User: Which surface of the target does this antibody cover? The target is a bacterial 4Fe-4S ferredoxin-type domain-containing protein, and the binder is an Fv.

Target: MSLFDFFLKSEVNPRDLKDKTLKVNKTRCPQNHRCPSVRACPVGALTQDKYEAPKIDLKKCVKCGKCLRVCPTGAISFQ

Starting design: VH: EVQLVESGGGLVQPGGSLRLSCAASGFTLEGYWMHWVRQAPGKGLEWVAYILAEGNLTYYADSVKGRFTISADTSKNTAYLQMNSLRAEDTAVYYCARSGKPYDPNYTALIYWGQGTLVTVSS VL: DIQMTQSPSSLSASVGDRVTITCRASQSISDNLAWYQQKPGKAPKLLIYSATSLQSGVPSRFSGSRSGTDFTLTISSLQPEDFATYYCQQTFDYTRTFGQGTKVEIK

The predicted pose of the binder on its target:
């Protein structure tokens, strides 16, 4: 998924995300399920040890935002 | 303007089936979490199921697992709730609701609600 | 499932009163709690998200607070249009449990 496709589907202005990175807020994650964001990442930037909050490899991340959209608990955001 | 219109409610016998529709307008359904929440007469709100059509992610309350199926048809901008093996305790007004935008702070909350559709399960 | 225990189940108050409704989570849910208002015959309306944040268009007399797993909705000066039932909902877990509701009646 390109960054352009992401913004069209999300109705988000790309300027608002230019200087931000994806972050996981551990305290907002229930840490009791296999994380859907790990499977959803098209570039394999997310990993999970057991049921802990996922970790994001920012070197692999292309800022597509799919991990944020598939997380129903709001634990992942751009910051 | 965001609008959600539920339809498909009615009277059905125990063990029967019914399909509810939630027609969405004013936004593209595919990128938003869509919820069904029900309310039995005189009772509180009960979450039923929710879906993200992007990625086909679905979640169900234990009380409806195996009997209800939530789905979406993005070409019709419509979410559905297929209800099978209906029981008297499924009698409720069923609301369709949409989450906040993915990047807004109210993302996990239910911002827009339809008018509800009544399902009555009675012998 | 995370249980949300809401109290009281009902209350009566006069116009102008300060009204407090509480919701307790059976485990830590961070600030992942929403408050809804429902008037008779109508769909619910979001009041508060993330425990303390006021939804756009909601009057400033409504506020939310959190202490650990205890959450509070406060109406600082009750108005006649605030006759309604109020629900909390946890948005922390994949289950999206509501509290049982609190009916607010105007004397």
């Amino acid at each position: 998924m390109s960054l352009f496709d992401f913004f069209l589907k999300s109705e988000v202005n790309p300027r608002d995300l230019k200087d931000k990175t994806l972050k996981v807020n551990k305290t907002r994650c229930p840490q009791n399920h296999r994380c859907p964001s790990v499977r959803a990442c098209p570039v394999g930037a997310l990993t999970q040890d057991k049921y802990e909050a996922p970790k994001i490899d920012l070197k692999k991340c292309v800022k597509c935002g799919k991990c944020l959209r598939v997380c129903p608990t709001g634990a992942i955001s751009f910051q | 303007e965001v609008q959600l219109v539920e339809s498909g409610g009615g009277l059905v016998q125990p063990g029967g089936s019914l399909r509810l529709s939630c027609a969405a307008s004013g936004f593209t359904l595919e990128g938003y979490w869509m919820h069904w929440v029900r309310q039995a007469p005189g009772k509180g709100l009960e979450w039923v199921a929710y879906i993200l059509a992007e990625g086909n992610l679905t979640y169900y309350a234990d009380s409806v697992k195996g009997r209800f199926t939530i789905s979406a048809d993005t070409s019709k901008n419509t979410a559905y709730l297929q209800m099978n093996s209906l029981r008297a305790e499924d009698t409720a007004v069923y609301y369709c609701a949409r989450s906040g935008k993915p990047y807004d702070p109210n993302y996990t909350a239910l911002i827009y609600w339809g008018q509800g559709t009544l399902v009555t399960v009675s012998s | 499932d995370i249980q949300m225990t809401q109290s009281p189940s009902s209350l009566s108050a006069s116009v102008g009163d300060r009204v407090t409704i509480t919701c307790r989570a059976s485990q830590s849910i961070s600030d992942n709690l929403a408050w809804y208002q429902q008037k008779p015959g109508k769909a619910p309306k979001l009041l508060i998200y993330s425990a303390t944040s006021l939804q756009s268009g909601v009057p400033s007399r409504f506020s939310g607070s959190r202490s650990g797993t205890d959450f509070t909705l406060t109406i600082s000066s009750l108005q006649p249009e605030d006759f309604a039932t109020y629900y909390c909902q946890q948005t922390f877990d994949y289950t999206r449990t509501f509290g049982q509701g609190t009916k607010v009646e105007i004397k």

Advisor: The heavy chain covers a largely nonpolar patch running from Phe6 and Val12 across Leu68, Arg69 and Val70 to Pro72. The light chain continues over Thr73 to Arg28 and Pro30. Binder residues carry the prefix H: or L:, target residues have none, and numbering is sequential along each chain. All structures and binding effects here are computed, and none is measured. Each round is compared with the template, the best design so far.

User: What happens with tryptophan in place of H:Tyr32 and histidine in place of L:Arg96?

Advisor: H:Tyr32, in CDR-H1, hydrogen-bonds to Glu11, and L:Arg96, in CDR-L3, to the Pro72 backbone. The pair is predicted to be neutral and is not kept. Histidine preserves the backbone bond, while tryptophan rests against Glu11 without bonding, so some polar contacts here seem replaceable.

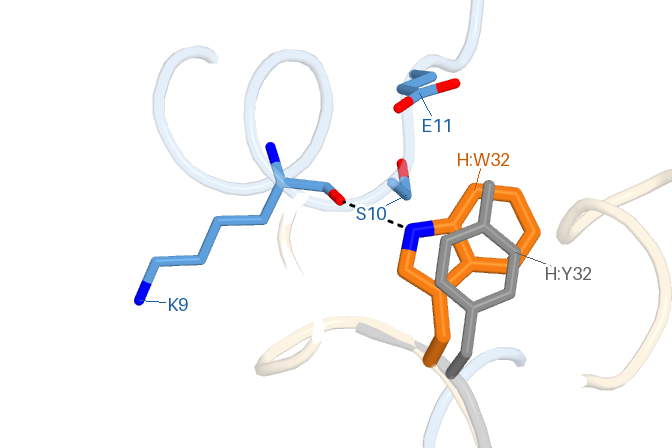
Tryptophan (orange) in place of H:Tyr32 (gray), with the target's Lys9, Ser10 and Glu11 in blue. The close-ups each come from a single predicted structure, whose polar contacts are dashed; the text follows the consensus of the predictions, so the two can differ.

User: How about glutamate in place of H:Asp104 with glutamine in place of L:Asn32?

Advisor: H:Asp104, in CDR-H3, has no lasting target contact, and L:Asn32, in CDR-L1, hydrogen-bonds to Arg28. This design is more likely to bind, by the model, and becomes the template. Glutamine lies against Arg28 and bonds to the Thr73 backbone, while glutamate still finds no steady partner. The longer amide may bridge two target segments, but neither substitution is tested alone, so the credit cannot be assigned.

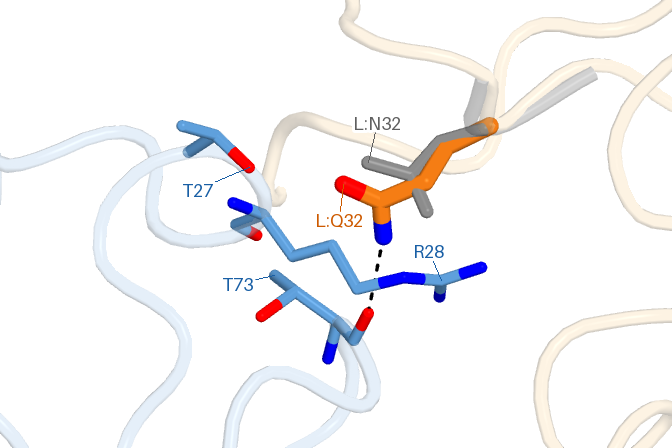
Glutamine in place of L:Asn32, with Thr27, Arg28 and Thr73.

User: And histidine in place of L:Phe92?

Advisor: This CDR-L3 phenylalanine sits against Arg28, Cys29 and Pro30. The score shows no real difference, so phenylalanine stays. Histidine loses Cys29 but keeps the other two, suggesting that a smaller flat ring suffices.

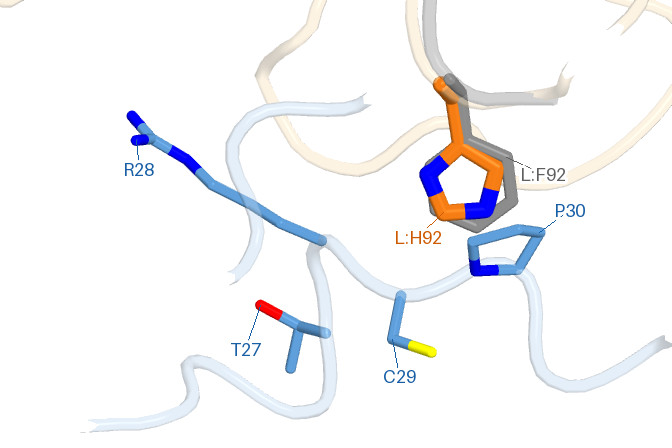
Histidine in place of L:Phe92, with Thr27, Arg28, Cys29 and Pro30.

User: What does arginine in place of L:Asp31 do?

Advisor: The aspartate, in CDR-L1, forms a salt bridge with Arg28. The substitution is predicted to destabilize the complex and is discarded. Arginine makes no steady contact, probably because the charge reversal turns attraction to Arg28 into repulsion.

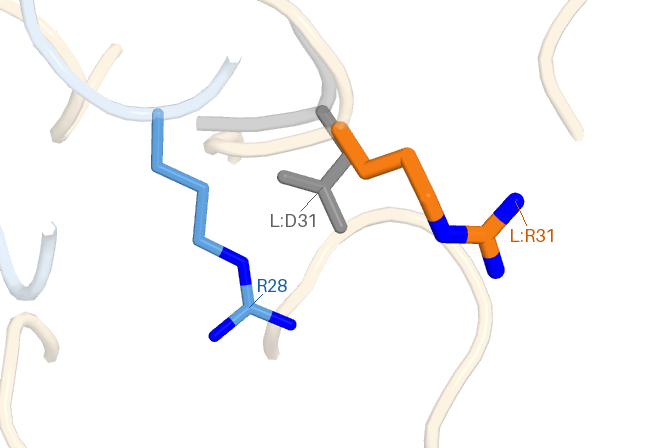
Arginine in place of L:Asp31, with Arg28.

User: What about serine in place of L:Asp93?

Advisor: This CDR-L3 aspartate hydrogen-bonds to the target's Asn32. Serine is computed to be favorable and joins the template. It has no firm contact itself, but L:Tyr94 now reaches Pro36, and H:Tyr32 bonds to Glu11. Removing the charge may let the loop settle better, though the contacts do not clearly explain the gain.

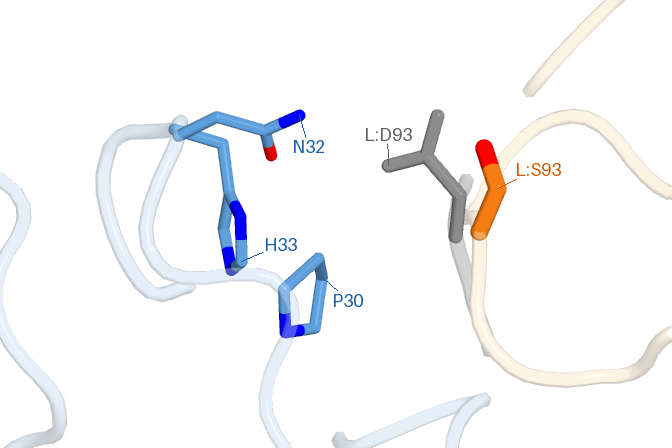
Serine in place of L:Asp93, with the target's Pro30, Asn32 and His33.

User: How does tyrosine in place of H:Gly31 fare?

Advisor: The glycine, in CDR-H1, only grazes Arg69. Tyrosine is predicted to be beneficial and is carried forward. Its ring lies against Phe6, Lys9 and Ser10. Around it, H:Thr28 meets Lys9, H:Lys101 bonds to the Glu11 backbone, and H:Tyr32 trades Glu11 for the Ser10 backbone. The ring likely covers a face of the target's N-terminal helix that glycine leaves open.

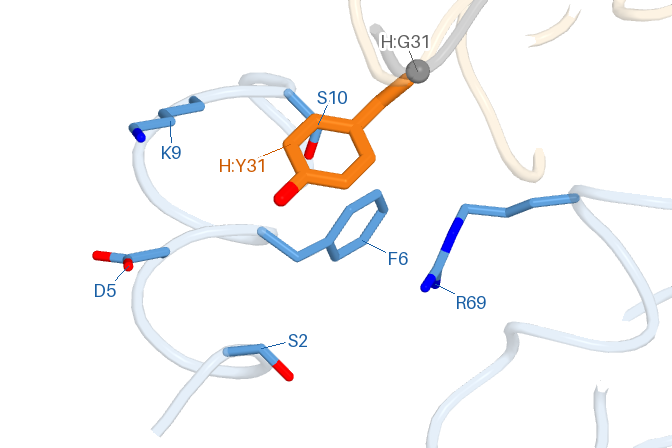
Tyrosine in place of H:Gly31, with Ser2, Asp5, Phe6, Lys9, Ser10 and Arg69.

User: What comes of aspartate in place of H:Thr108?

Advisor: This CDR-H3 threonine rests on Thr73. The variant is inferior by the score, so threonine remains. Aspartate keeps that contact and even adds a salt bridge to Arg28. The cost of stripping water from a carboxylate may outweigh the new pairing, especially as L:Asp31 already engages that arginine.

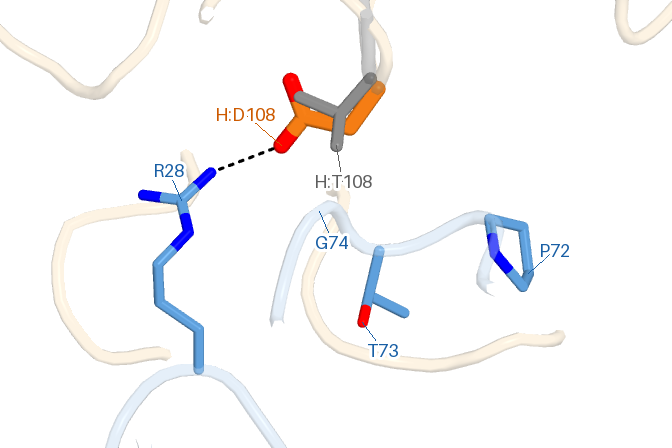
Aspartate in place of H:Thr108, with Arg28, Pro72, Thr73 and Gly74.

User: And phenylalanine in place of H:Leu52?

Advisor: The leucine, in CDR-H2, contacts Val70. By the model, binding is about equally likely, and the template stands. Phenylalanine touches Arg69 as well as Val70, while H:Lys101 loses Glu11. Either hydrophobic side chain appears to cover the valine adequately.

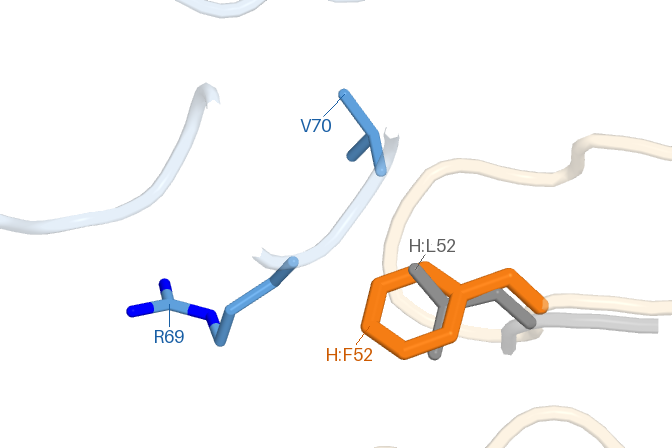
Phenylalanine in place of H:Leu52, with Arg69 and Val70.

User: What about histidine in place of H:Tyr107?

Advisor: This CDR-H3 tyrosine lies against Leu68 and Arg69 and bonds to the Arg69 backbone. The predicted effect is neutral, and tyrosine is retained. Histidine only brushes Leu68, Arg69, Cys71 and Gly74, and several heavy-chain contacts with Lys9 through Glu11 disappear. The contacts do not explain why these losses are tolerated.

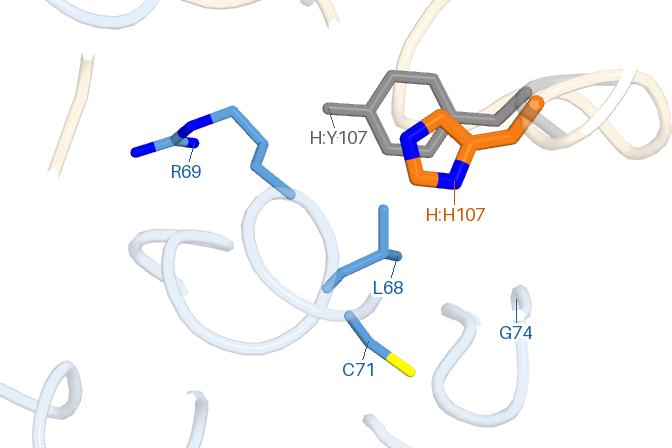
Histidine in place of H:Tyr107, with Leu68, Arg69, Cys71 and Gly74.

User: How does aspartate in place of H:Glu54 turn out?

Advisor: The glutamate, in CDR-H2, leans on Lys66 and forms a salt bridge with Arg69. Aspartate is predicted to be deleterious and is dropped. It pairs with both basic residues, but H:Tyr31 loses Phe6 and gains Arg69, H:Thr28 leaves Lys9, and H:Lys101 loses its backbone bond. The shorter acid may pull the heavy chain out of its fit against the N-terminal helix.

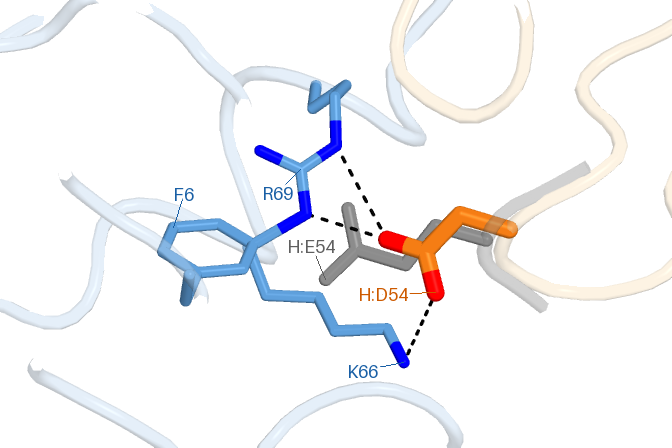
Aspartate in place of H:Glu54, with Phe6, Lys66 and Arg69.

User: What of phenylalanine in place of H:Tyr31 together with tryptophan in place of H:Tyr32?

Advisor: H:Tyr31 covers Phe6, Lys9 and Ser10, and H:Tyr32 bonds to the Ser10 backbone. The pair is computed to be neither favorable nor unfavorable, so both tyrosines stay. Phenylalanine contacts Met1, Phe6 and Lys9, and tryptophan rests on Ser10. Aromatic coverage seems to matter more here than the hydroxyls.

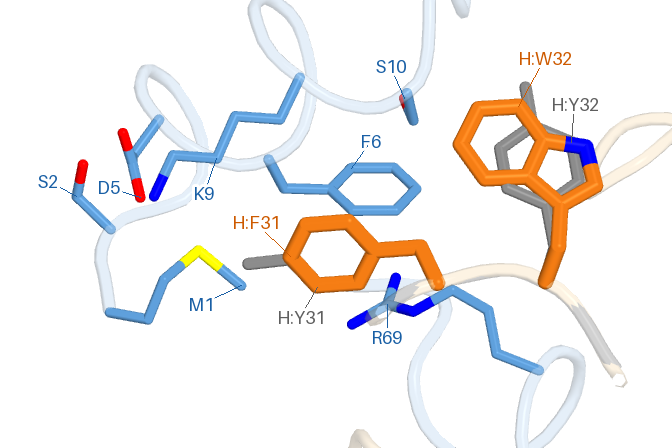
Phenylalanine in place of H:Tyr31 and tryptophan in place of H:Tyr32, with Met1, Ser2, Asp5, Phe6, Lys9, Ser10 and Arg69.

User: And threonine in place of L:Ser93?

Advisor: The serine just skims Pro30 and Thr73. The two designs are level by the score, leaving the template unchanged. Threonine only brushes Thr73, consistent with a position that suits a small, uncharged residue and needs no bond of its own.

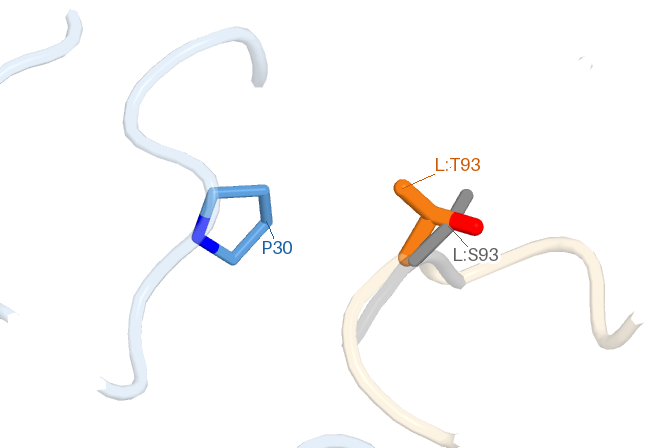
Threonine in place of L:Ser93, with Pro30.

User: What does arginine in place of L:Tyr94 do?

Advisor: This CDR-L3 tyrosine nestles among Pro30, Pro36, Pro72 and Thr73. The model makes the variant less likely to bind, and it is set aside. Arginine touches only His33, and a new bond from L:Ser50 to Arg28 does not compensate. Prolines stack well against aromatic rings, and a flexible, charged chain probably cannot fill that role.

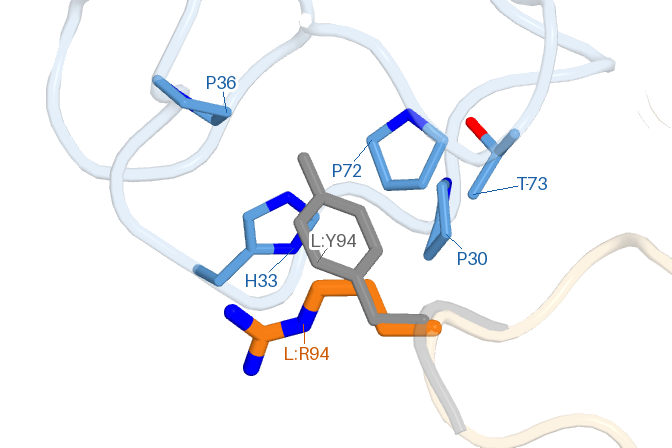
Arginine in place of L:Tyr94, with Pro30, His33, Pro36, Pro72 and Thr73.

User: How about alanine in place of L:Ser30?

Advisor: This CDR-L1 serine makes only glancing contact with Thr27 and Arg28. Predicted stability is essentially unchanged, so serine stays. Alanine settles against Thr27, while H:Lys101 loses Glu11. The hydroxyl appears dispensable at this edge.

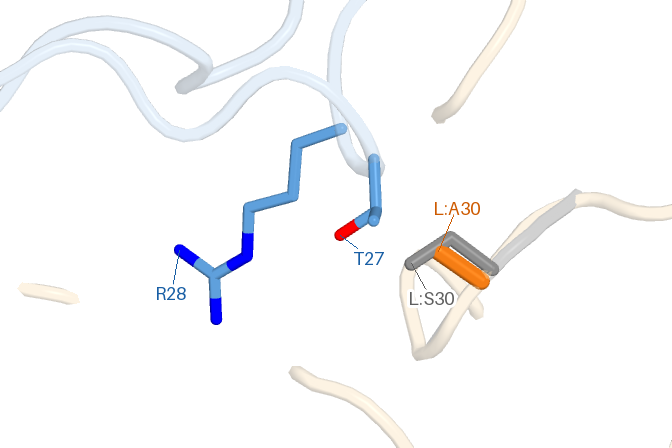
Alanine in place of L:Ser30, with Thr27 and Arg28.

User: And histidine in place of H:Gly26?

Advisor: The glycine, in CDR-H1, scarcely reaches Glu11. Histidine is predicted to be neutral and is not adopted. It is just as loosely associated with Glu11, so the position is probably too peripheral for added bulk to help.

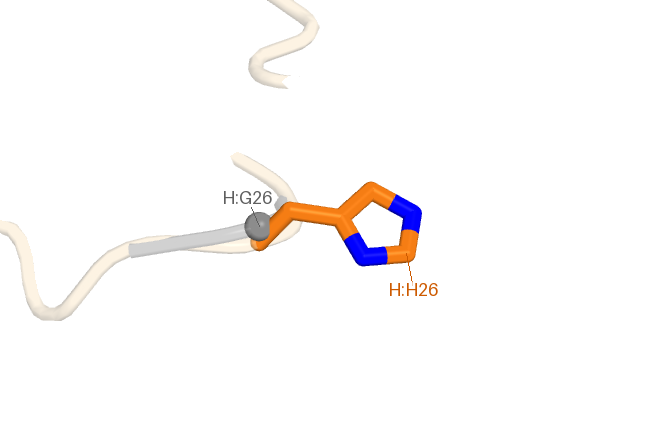
Histidine in place of H:Gly26, with no target residue near enough to be drawn.

User: Which design is best overall?

Advisor: It is the template carrying H:Tyr31, H:Glu104, L:Gln32 and L:Ser93. By the model, it is far more likely to bind than the starting design, though confidence in the predicted interface is only moderate.

Final design: VH: EVQLVESGGGLVQPGGSLRLSCAASGFTLEYYWMHWVRQAPGKGLEWVAYILAEGNLTYYADSVKGRFTISADTSKNTAYLQMNSLRAEDTAVYYCARSGKPYEPNYTALIYWGQGTLVTVSS VL: DIQMTQSPSSLSASVGDRVTITCRASQSISDQLAWYQQKPGKAPKLLIYSATSLQSGVPSRFSGSRSGTDFTLTISSLQPEDFATYYCQQTFSYTRTFGQGTKVEIK

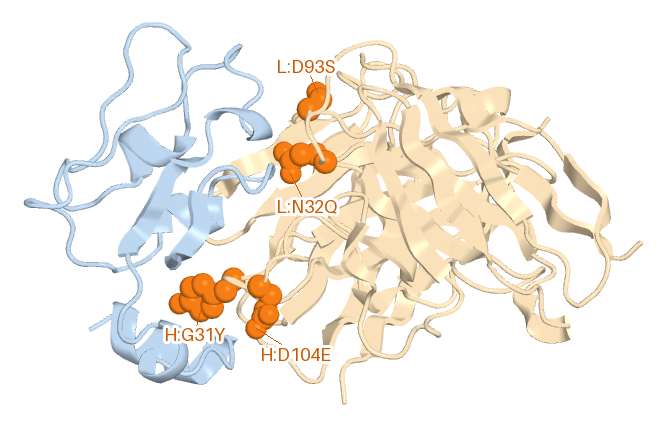
The whole final complex, with the target pale blue, the binder pale orange and side chains that differ from the start as orange spheres.

User: So what does this target want from a binder?

Advisor: The predictions favor aromatic rings at H:31, against Phe6 and Lys9, and at L:94, among the prolines. Between them, H:Trp33 covers Val70 and Pro72, and H:Tyr103 contacts Phe6, Val12, Leu68 and Phe78, although neither is varied here. Leucine or phenylalanine serves at H:52, and phenylalanine or histidine at L:92.

They also favor well-placed acids, with aspartate at L:31 for Arg28 and the longer glutamate at H:54 for Arg69. A small, uncharged residue suits L:93. Glutamine at L:32 reaches the Thr73 backbone, but its predicted benefit is inseparable from that of H:Glu104.

The substitutions to avoid, by the model, are arginine at L:31 or L:94 and aspartate at H:54 or H:108. Both aspartates add a salt bridge and still fare worse, so a new charge pair has to be weighed against the fit of the whole interface.